# Side-chain swaps in a nanobody against an archease domain-containing protein

Target, an archease domain-containing protein (possibly a single domain of it): MRKNFEHTADIGIEIESPTLSEAFQEVSLSFSEIITGGSLPEVLTSKEVFLESDNLDSLLVDFLSYLIVLFDTDDFIAGSAKLEISKKNSFQIAGKLVGETYNQDKHGYGVEIKAISYHQLLVQEGPPAHLRVILDL

Starting binder, a nanobody (VHH) of 118 residues: EVQLVESGGGVVQPGGSLRLSCAASGFTLSDYPMYWYRQAAGIERELIATILLFGSRIYVDSVKGRFTISRDNSENTMYLQMNSLRAEDTGLYYCARPVGFGSGLEYWGQGTLVTVSS

Predicted structure:
Amino acid sequence: MRKNFEHTADIGIEIESPTLSEAFQEVSLSFSEIITGGSLPEVLTSKEVFLESDNLDSLLVDFLSYLIVLFDTDDFIAGSAKLEISKKNSFQIAGKLVGETYNQDKHGYGVEIKAISYHQLLVQEGPPAHLRVILDL
Amino acid sequence: EVQLVESGGGVVQPGGSLRLSCAASGFTLSDYPMYWYRQAAGIERELIATILLFGSRIYVDSVKGRFTISRDNSENTMYLQMNSLRAEDTGLYYCARPVGFGSGLEYWGQGTLVTVSS
């Protein structure tokens, strides 16, 4: 389950999925929906993902940051994701995002995100996995 | 007021090293992804290194293994350690951060010049 919601001048992503990997995949789609105002792009080009972090909260924040970087620098929005989360010495997320270049005429528009908030940040492995993050607008 | 000030550029021989600094003011550096760009004469700016909010680092292939992006949050300063410099690394180096996430606009410094020549 994937749900976006507005709260005052913020928007939230809240996800419940069978696995943590699937939950992070849903985050990439929620991010695209926030940018576009609800639509998802076609799946035409891919971007590699490899990030590491000492804990899952930081991994989620850096993953969202990476999505933001891809959008800001390459106009990329994801329409599909195949990601795996593992733990060795640290937590890792690896895989691919597939999507296309954002075009406002094609995809629509949503909101401008100003920051990732740590207020109510939640990452639970589950099962089921549960993620919550607030984005400041 | 958001400000970014680059420093540490200079003239260096091929194979040499330089460390660039980006002093940030008006915001907390670790609240944003931070970028290093370079611009050679007649070419568009190229994003070469990124550091994410909790320290994940991303590089373009041409600098991977030679350049290291880092930051010191207590100094509110980002760095680019450049090793094994090549002539094609010559250019104006900028640090940047997004104005807003998804705006496509960035705050930039004035740049610091790196010249790699014999």

The site centres on a helical stretch of the target from Ser58 to Thr73, flanked by strand and loop residues around Leu51 and Ile113. The binder's CDR2 gathers around target Asp62, its CDR1 rests on target Val69 and Thr73, and its CDR3 reaches target Asp72 and Ile113. Numbering is sequential along each chain and follows no antibody scheme.

Every structure and effect described here is computed, not measured. Each candidate makes one swap in the reference, meaning the best design so far.

## 1. F54M

Binder Phe54, in CDR2, lies against target Ser58, Val61 and Tyr118, and its backbone hydrogen bonds to Asp62. In the prediction, the F54M variant seems to bind more strongly than the starting design, and it becomes the reference.

Met54 keeps those contacts and also packs against target Asp62, while neighbouring binder Leu53 gains target Ser65 and Ile116. A flexible hydrophobic chain may let the loop settle more closely than a rigid ring does.

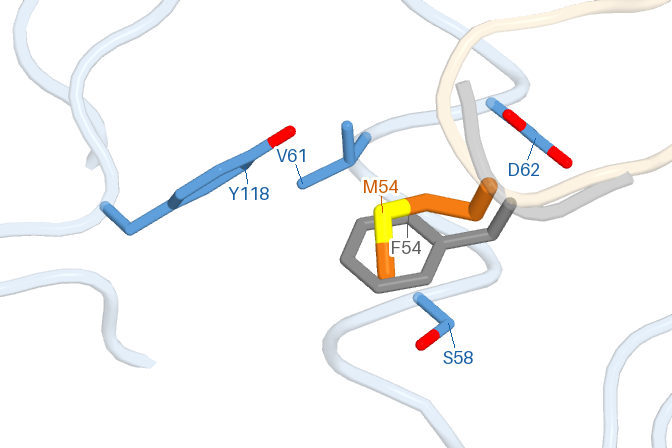
F54M beside target Ser58, Val61, Asp62 and Tyr118, with the old side chain gray, the new one orange and target residues blue. Only one of the repeated predictions is pictured each time, with dashes for its possible hydrogen bonds; some don't hold up in repeat predictions, and the text doesn't count them.

## 2. M54I

Binder Met54 touches target Ser58, Val61, Asp62 and Tyr118. Applied to this binder, M54I is predicted to be highly detrimental to binding, so methionine stays.

Ile54 holds the helix contacts but loses target Tyr118. Hydrophobicity alone appears insufficient here: isoleucine is shorter and branches next to the backbone, which probably fits this spot poorly.

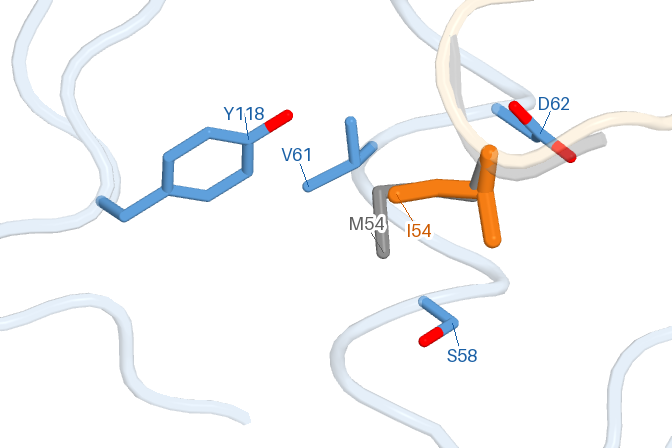
M54I with target Ser58, Val61, Asp62 and Tyr118.

## 3. I58Y

Binder Ile58, in CDR2, sits against target Leu51 and Tyr66. With I58Y on the binder, predicted affinity falls far below that of the reference, and the swap is dropped.

Tyr58 keeps both partners and adds a hydrogen bond to the backbone of target Phe50, but binder Leu52 loses target Leu51. The larger ring may disturb nearby packing at a cost the new bond cannot repay.

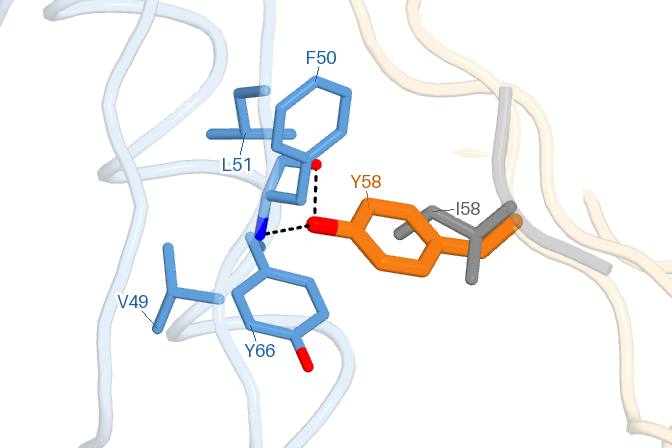
I58Y with target Val49, Phe50, Leu51 and Tyr66.

## 4. Y35K

Binder Tyr35, in CDR1, rests on target Val69 and Thr73. The modelled Y35K variant seems to bind much less strongly than the reference and is set aside.

Lys35 still touches target Val69 and hydrogen bonds to Thr73, and binder Phe101 gains target Ile116. These contacts do not explain the loss. One possibility is the cost of partly burying a charge.

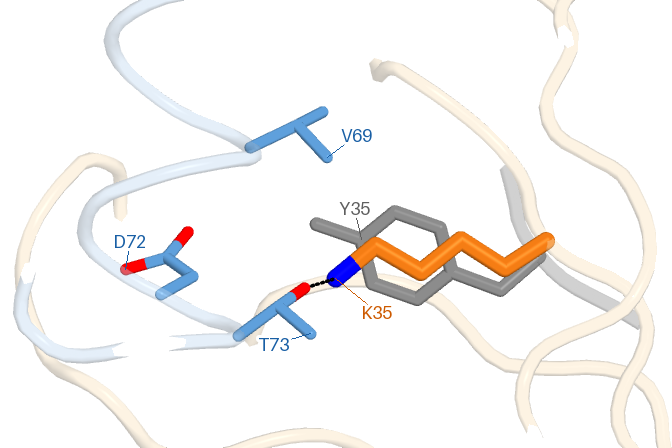
Y35K with target Val69, Asp72 and Thr73.

## 5. M54N

This swap puts a small polar amide in place of binder Met54, which lies across target Ser58, Val61, Asp62 and Tyr118. M54N is predicted to harm binding severely, and the reference stands.

The candidate cannot be placed reliably on the target, so its contacts are unknown. Asparagine is plausibly too short and polar to cover the surface that methionine does.

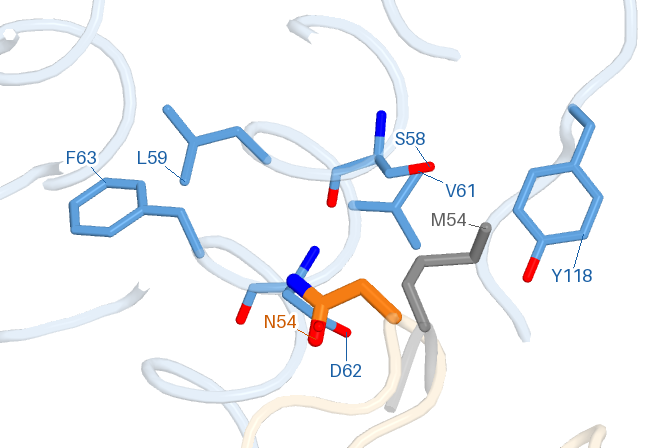
M54N laid onto the earlier design's pose, with target residues including Ser58, Val61, Asp62 and Tyr118.

## 6. E106F

Binder Glu106, in CDR3, only grazes target Thr73. With E106F, computed affinity increases relative to the reference. The new reference carries F54M/E106F.

Phe106 packs against target Asp72 and Thr73. The ring covers more of the helix, and the swap also removes a negative charge near an acidic target residue. Either change could account for the gain.

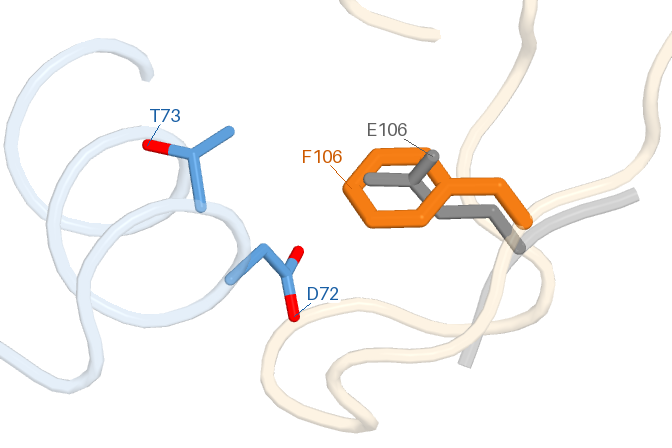
E106F with target Asp72 and Thr73.

## 7. F101D

Binder Phe101, in CDR3, contacts target Ile68, Ile113 and Ala115. It seems from the prediction that the F101D variant binds far less strongly than the reference, so phenylalanine is retained.

Asp101 merely brushes target Lys114. The backbones of binder Gly102, Ser103 and Gly104 lose their hydrogen bonds to target Asp72, although binder Tyr35 gains one to it. The ring likely anchors CDR3 on a hydrophobic patch and thereby positions the backbone that follows.

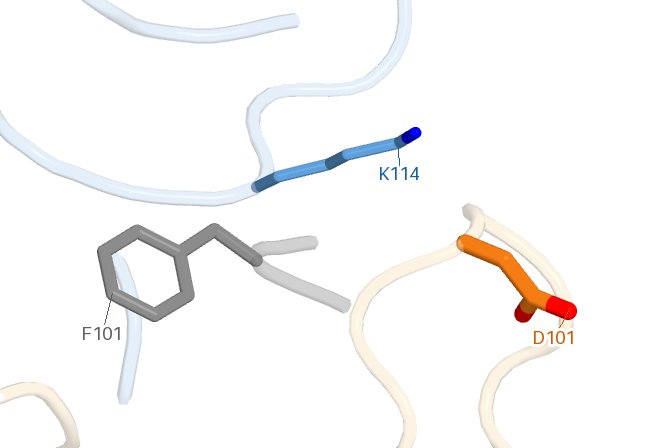
F101D with target Lys114, the old binder laid onto the new pose.

## 8. M54F

In the current reference, binder Met54 touches target Ser58, Val61 and Asp62, and this swap restores the starting residue. Applied here, M54F is predicted to be detrimental to binding, and Met54 is kept.

Phe54 reaches target Tyr118 but stops packing against Asp62, and binder Leu53 loses target Ser65. This mirrors candidate 1 and suggests that a close fit along the helix matters more than reaching target Tyr118.

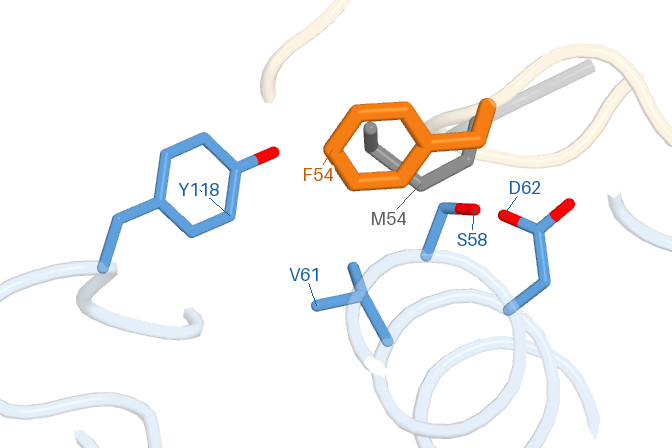
M54F with target Ser58, Val61, Asp62 and Tyr118.

## 9. L53D

Binder Leu53, in CDR2, nestles against target Val61, Ser65 and Ile116, with a backbone hydrogen bond to Asp62. With L53D, expected affinity drops steeply relative to the reference, and the swap is discarded.

Asp53 keeps the backbone bond and hydrogen bonds to target Ser65, but the packing disappears. Binder Gly104 also loses its bond to target Asp72. A carboxylate probably suffers both from the nonpolar surroundings and from repulsion by target Asp62.

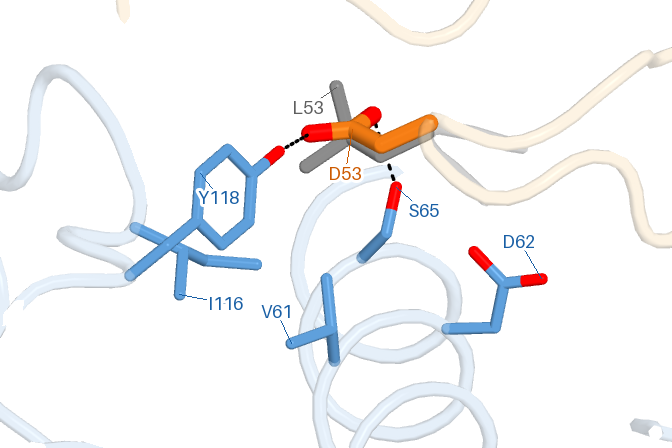
L53D with target Val61, Asp62, Ser65, Ile116 and Tyr118.

## 10. G102L

Binder Gly102, in CDR3, meets the target only through a backbone hydrogen bond to Asp72. As modelled, the G102L variant appears to bind much more strongly than the reference. The reference becomes F54M/G102L/E106F.

Leu102 preserves that bond and reaches target Phe31, Ile35, Ile68, Phe71, Val111 and Ile113. The likely reason for the gain is that it fills a hydrophobic pocket that glycine leaves empty. Elsewhere, binder Leu53 adds a backbone bond to target Ser65, and binder Met54 regains target Tyr118.

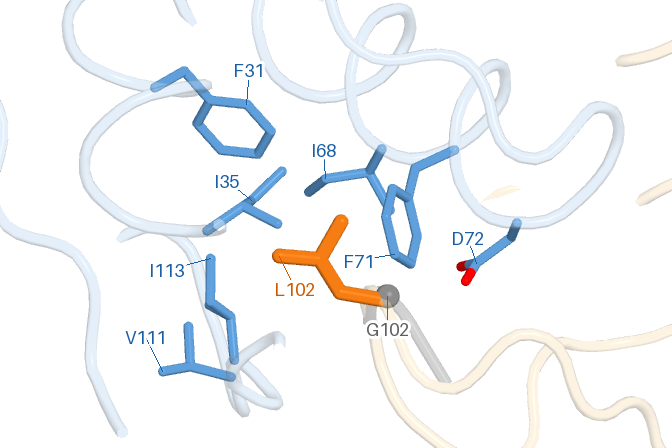
G102L with target Phe31, Ile35, Ile68, Phe71, Asp72, Val111 and Ile113.

## 11. Y35M

Methionine here replaces binder Tyr35, whose ring lies on target Val69 and Thr73. Y35M is predicted to be about neutral for binding, and the reference keeps tyrosine.

Met35 makes only faint contact with target Thr73, so the ring's packing seems dispensable. That supports the idea that lysine's charge, more than the missing ring, causes the loss in candidate 4.

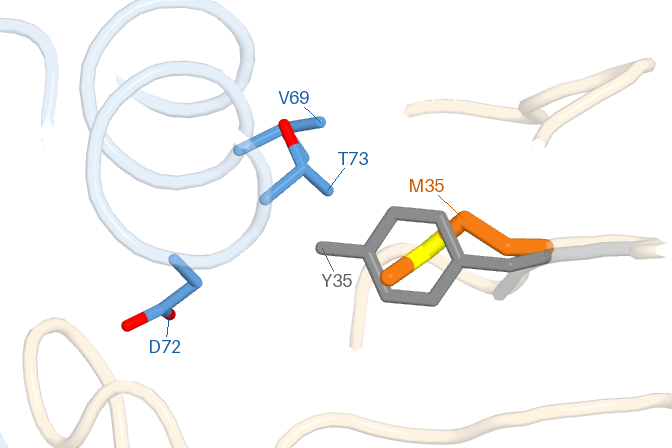
Y35M with target Val69, Asp72 and Thr73.

## 12. S56P

Binder Ser56, in CDR2, hydrogen bonds to target Asp62 through both side chain and backbone, and also to the backbone of target Glu52. With S56P, predicted affinity is greatly decreased relative to the reference, so serine stays.

Pro56 touches target Asp62 but has neither a hydroxyl nor a backbone NH to donate. Binder Leu53 and Gly55 lose their backbone bonds to that aspartate too, and Leu53 loses its bond to target Ser65. Proline probably distorts the whole turn.

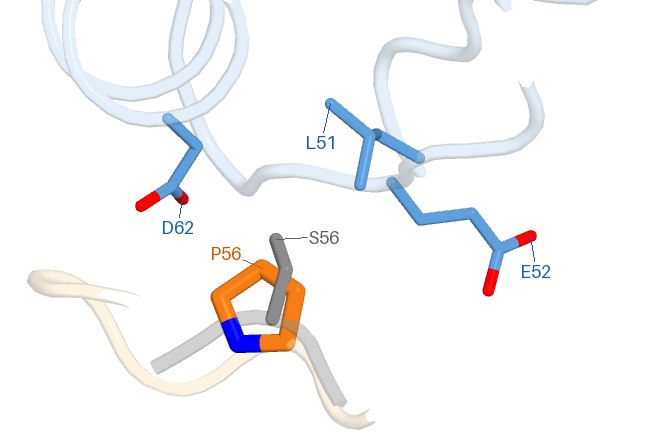
S56P with target Leu51, Glu52 and Asp62.

## 13. L53R

Binder Leu53 contacts target Val61, Ser65 and Ile116, and its backbone bonds to Asp62 and Ser65. The prediction suggests that the L53R variant binds far less strongly than the reference, and it is not kept.

Arg53 touches target Val61 and Tyr118 and stays bonded to Asp62, but leaves Ser65 and Ile116. Binder Gly55 loses its bond to target Asp62, and binder Leu102 loses target Val111. Since charges of either sign fare badly, this position likely needs a compact nonpolar group.

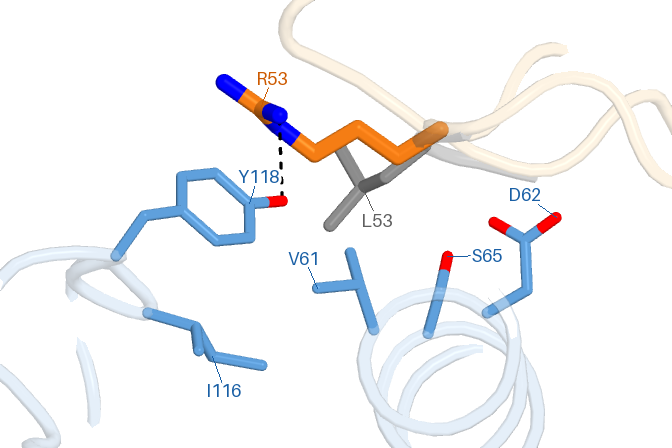
L53R with target Val61, Asp62, Ser65, Ile116 and Tyr118.

## 14. L53I

This swap exchanges binder Leu53, seated on target Val61, Ser65 and Ile116, for its isomer. Applied to this binder, L53I is predicted to leave binding roughly unchanged, and leucine remains.

Ile53 retains the backbone bonds and the packing against target Val61 and Ser65. It loses target Ile116, and binder Leu102 loses target Val111, so those contacts appear to matter little. Similar size and nonpolar character are probably enough.

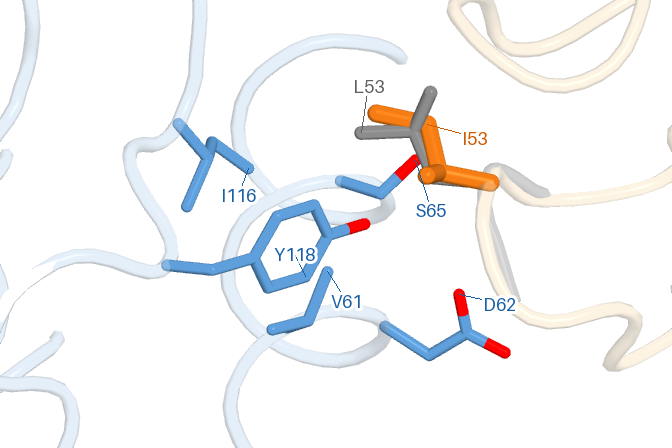
L53I with target Val61, Asp62, Ser65, Ile116 and Tyr118.

## 15. L52I

Binder Leu52, in CDR2, sits among target Leu51, Asp62, Ser65 and Tyr66. With L52I, computed affinity is far lower than that of the reference, and the swap is rejected.

Ile52 loses target Leu51. Next door, binder Leu53 loses its backbone bonds to target Asp62 and Ser65, along with its packing on Ser65. Branching closer to the backbone may shift the loop, which would explain why a swap tolerated one position along is costly here.

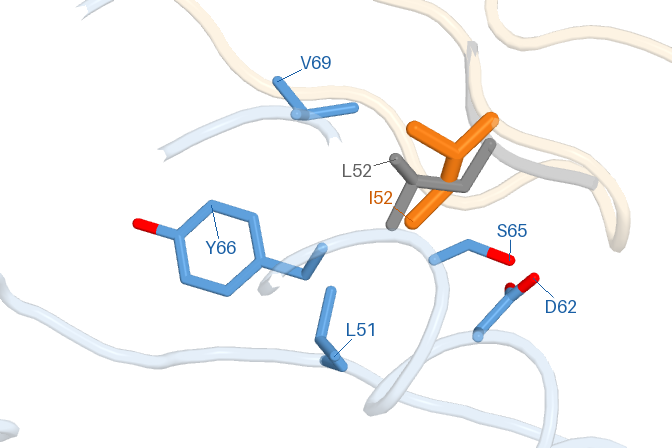
L52I with target Leu51, Asp62, Ser65, Tyr66 and Val69.

## 16. I58D

Aspartate here replaces binder Ile58, which covers target Leu51 and Tyr66. The I58D variant seems, by prediction, to bind much less strongly than the reference, so isoleucine stays.

No dependable model of the complex emerges, leaving no contacts to interpret. A short, charged side chain is presumably a poor match for this largely nonpolar patch.

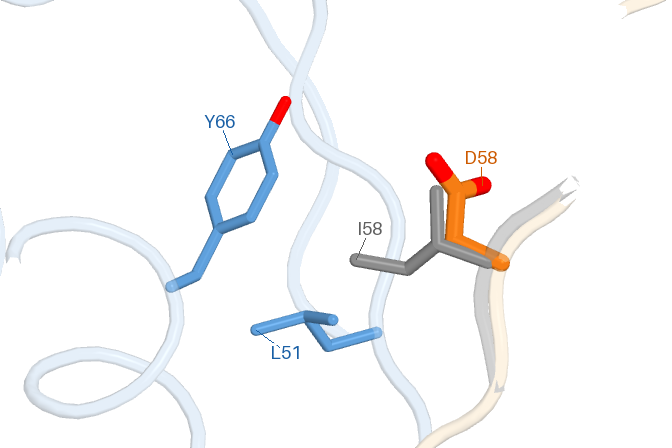
I58D laid onto the earlier design's pose, with target Leu51 and Tyr66.

## The resulting design

The best design overall is F54M/G102L/E106F, predicted to bind far more strongly than the starting nanobody, with a confidently modelled interface.

Final sequence: EVQLVESGGGVVQPGGSLRLSCAASGFTLSDYPMYWYRQAAGIERELIATILLMGSRIYVDSVKGRFTISRDNSENTMYLQMNSLRAEDTGLYYCARPVGFLSGLFYWGQGTLVTVSS

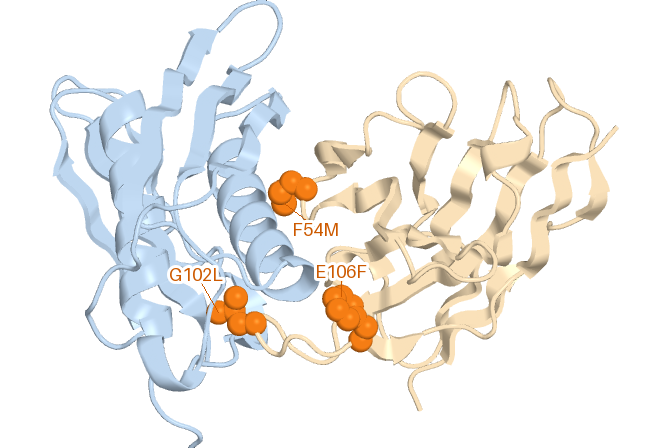
The whole final complex, with the target pale blue, the binder pale orange and the side chains changed by F54M/G102L/E106F as orange spheres.

## What this target wants from a binder

The predictions favor hydrophobic side chains arranged around binder loops whose backbones hydrogen bond to target Asp62 and Asp72.

In the binder's CDR3, they favor Phe101 on target Ile68 and Ile113, Leu102 in the pocket beside target Phe31 and Phe71, and Phe106 over target Asp72 and Thr73. Leucine at binder position 102 brings the largest predicted gain.

In the binder's CDR2, shape counts as well as chemistry. The preferred residues are leucine at 52, leucine or isoleucine at 53, flexible methionine at 54, hydrogen-bonding serine at 56 and compact, nonpolar isoleucine at 58. In CDR1, position 35 accepts either tyrosine or methionine.

The predictions disfavor the charged residues tried at binder positions 35, 53, 58 and 101, along with isoleucine at 52 or 54, asparagine at 54, proline at 56 and tyrosine at 58. In these candidates, a new side-chain hydrogen bond does not make up for disturbed packing.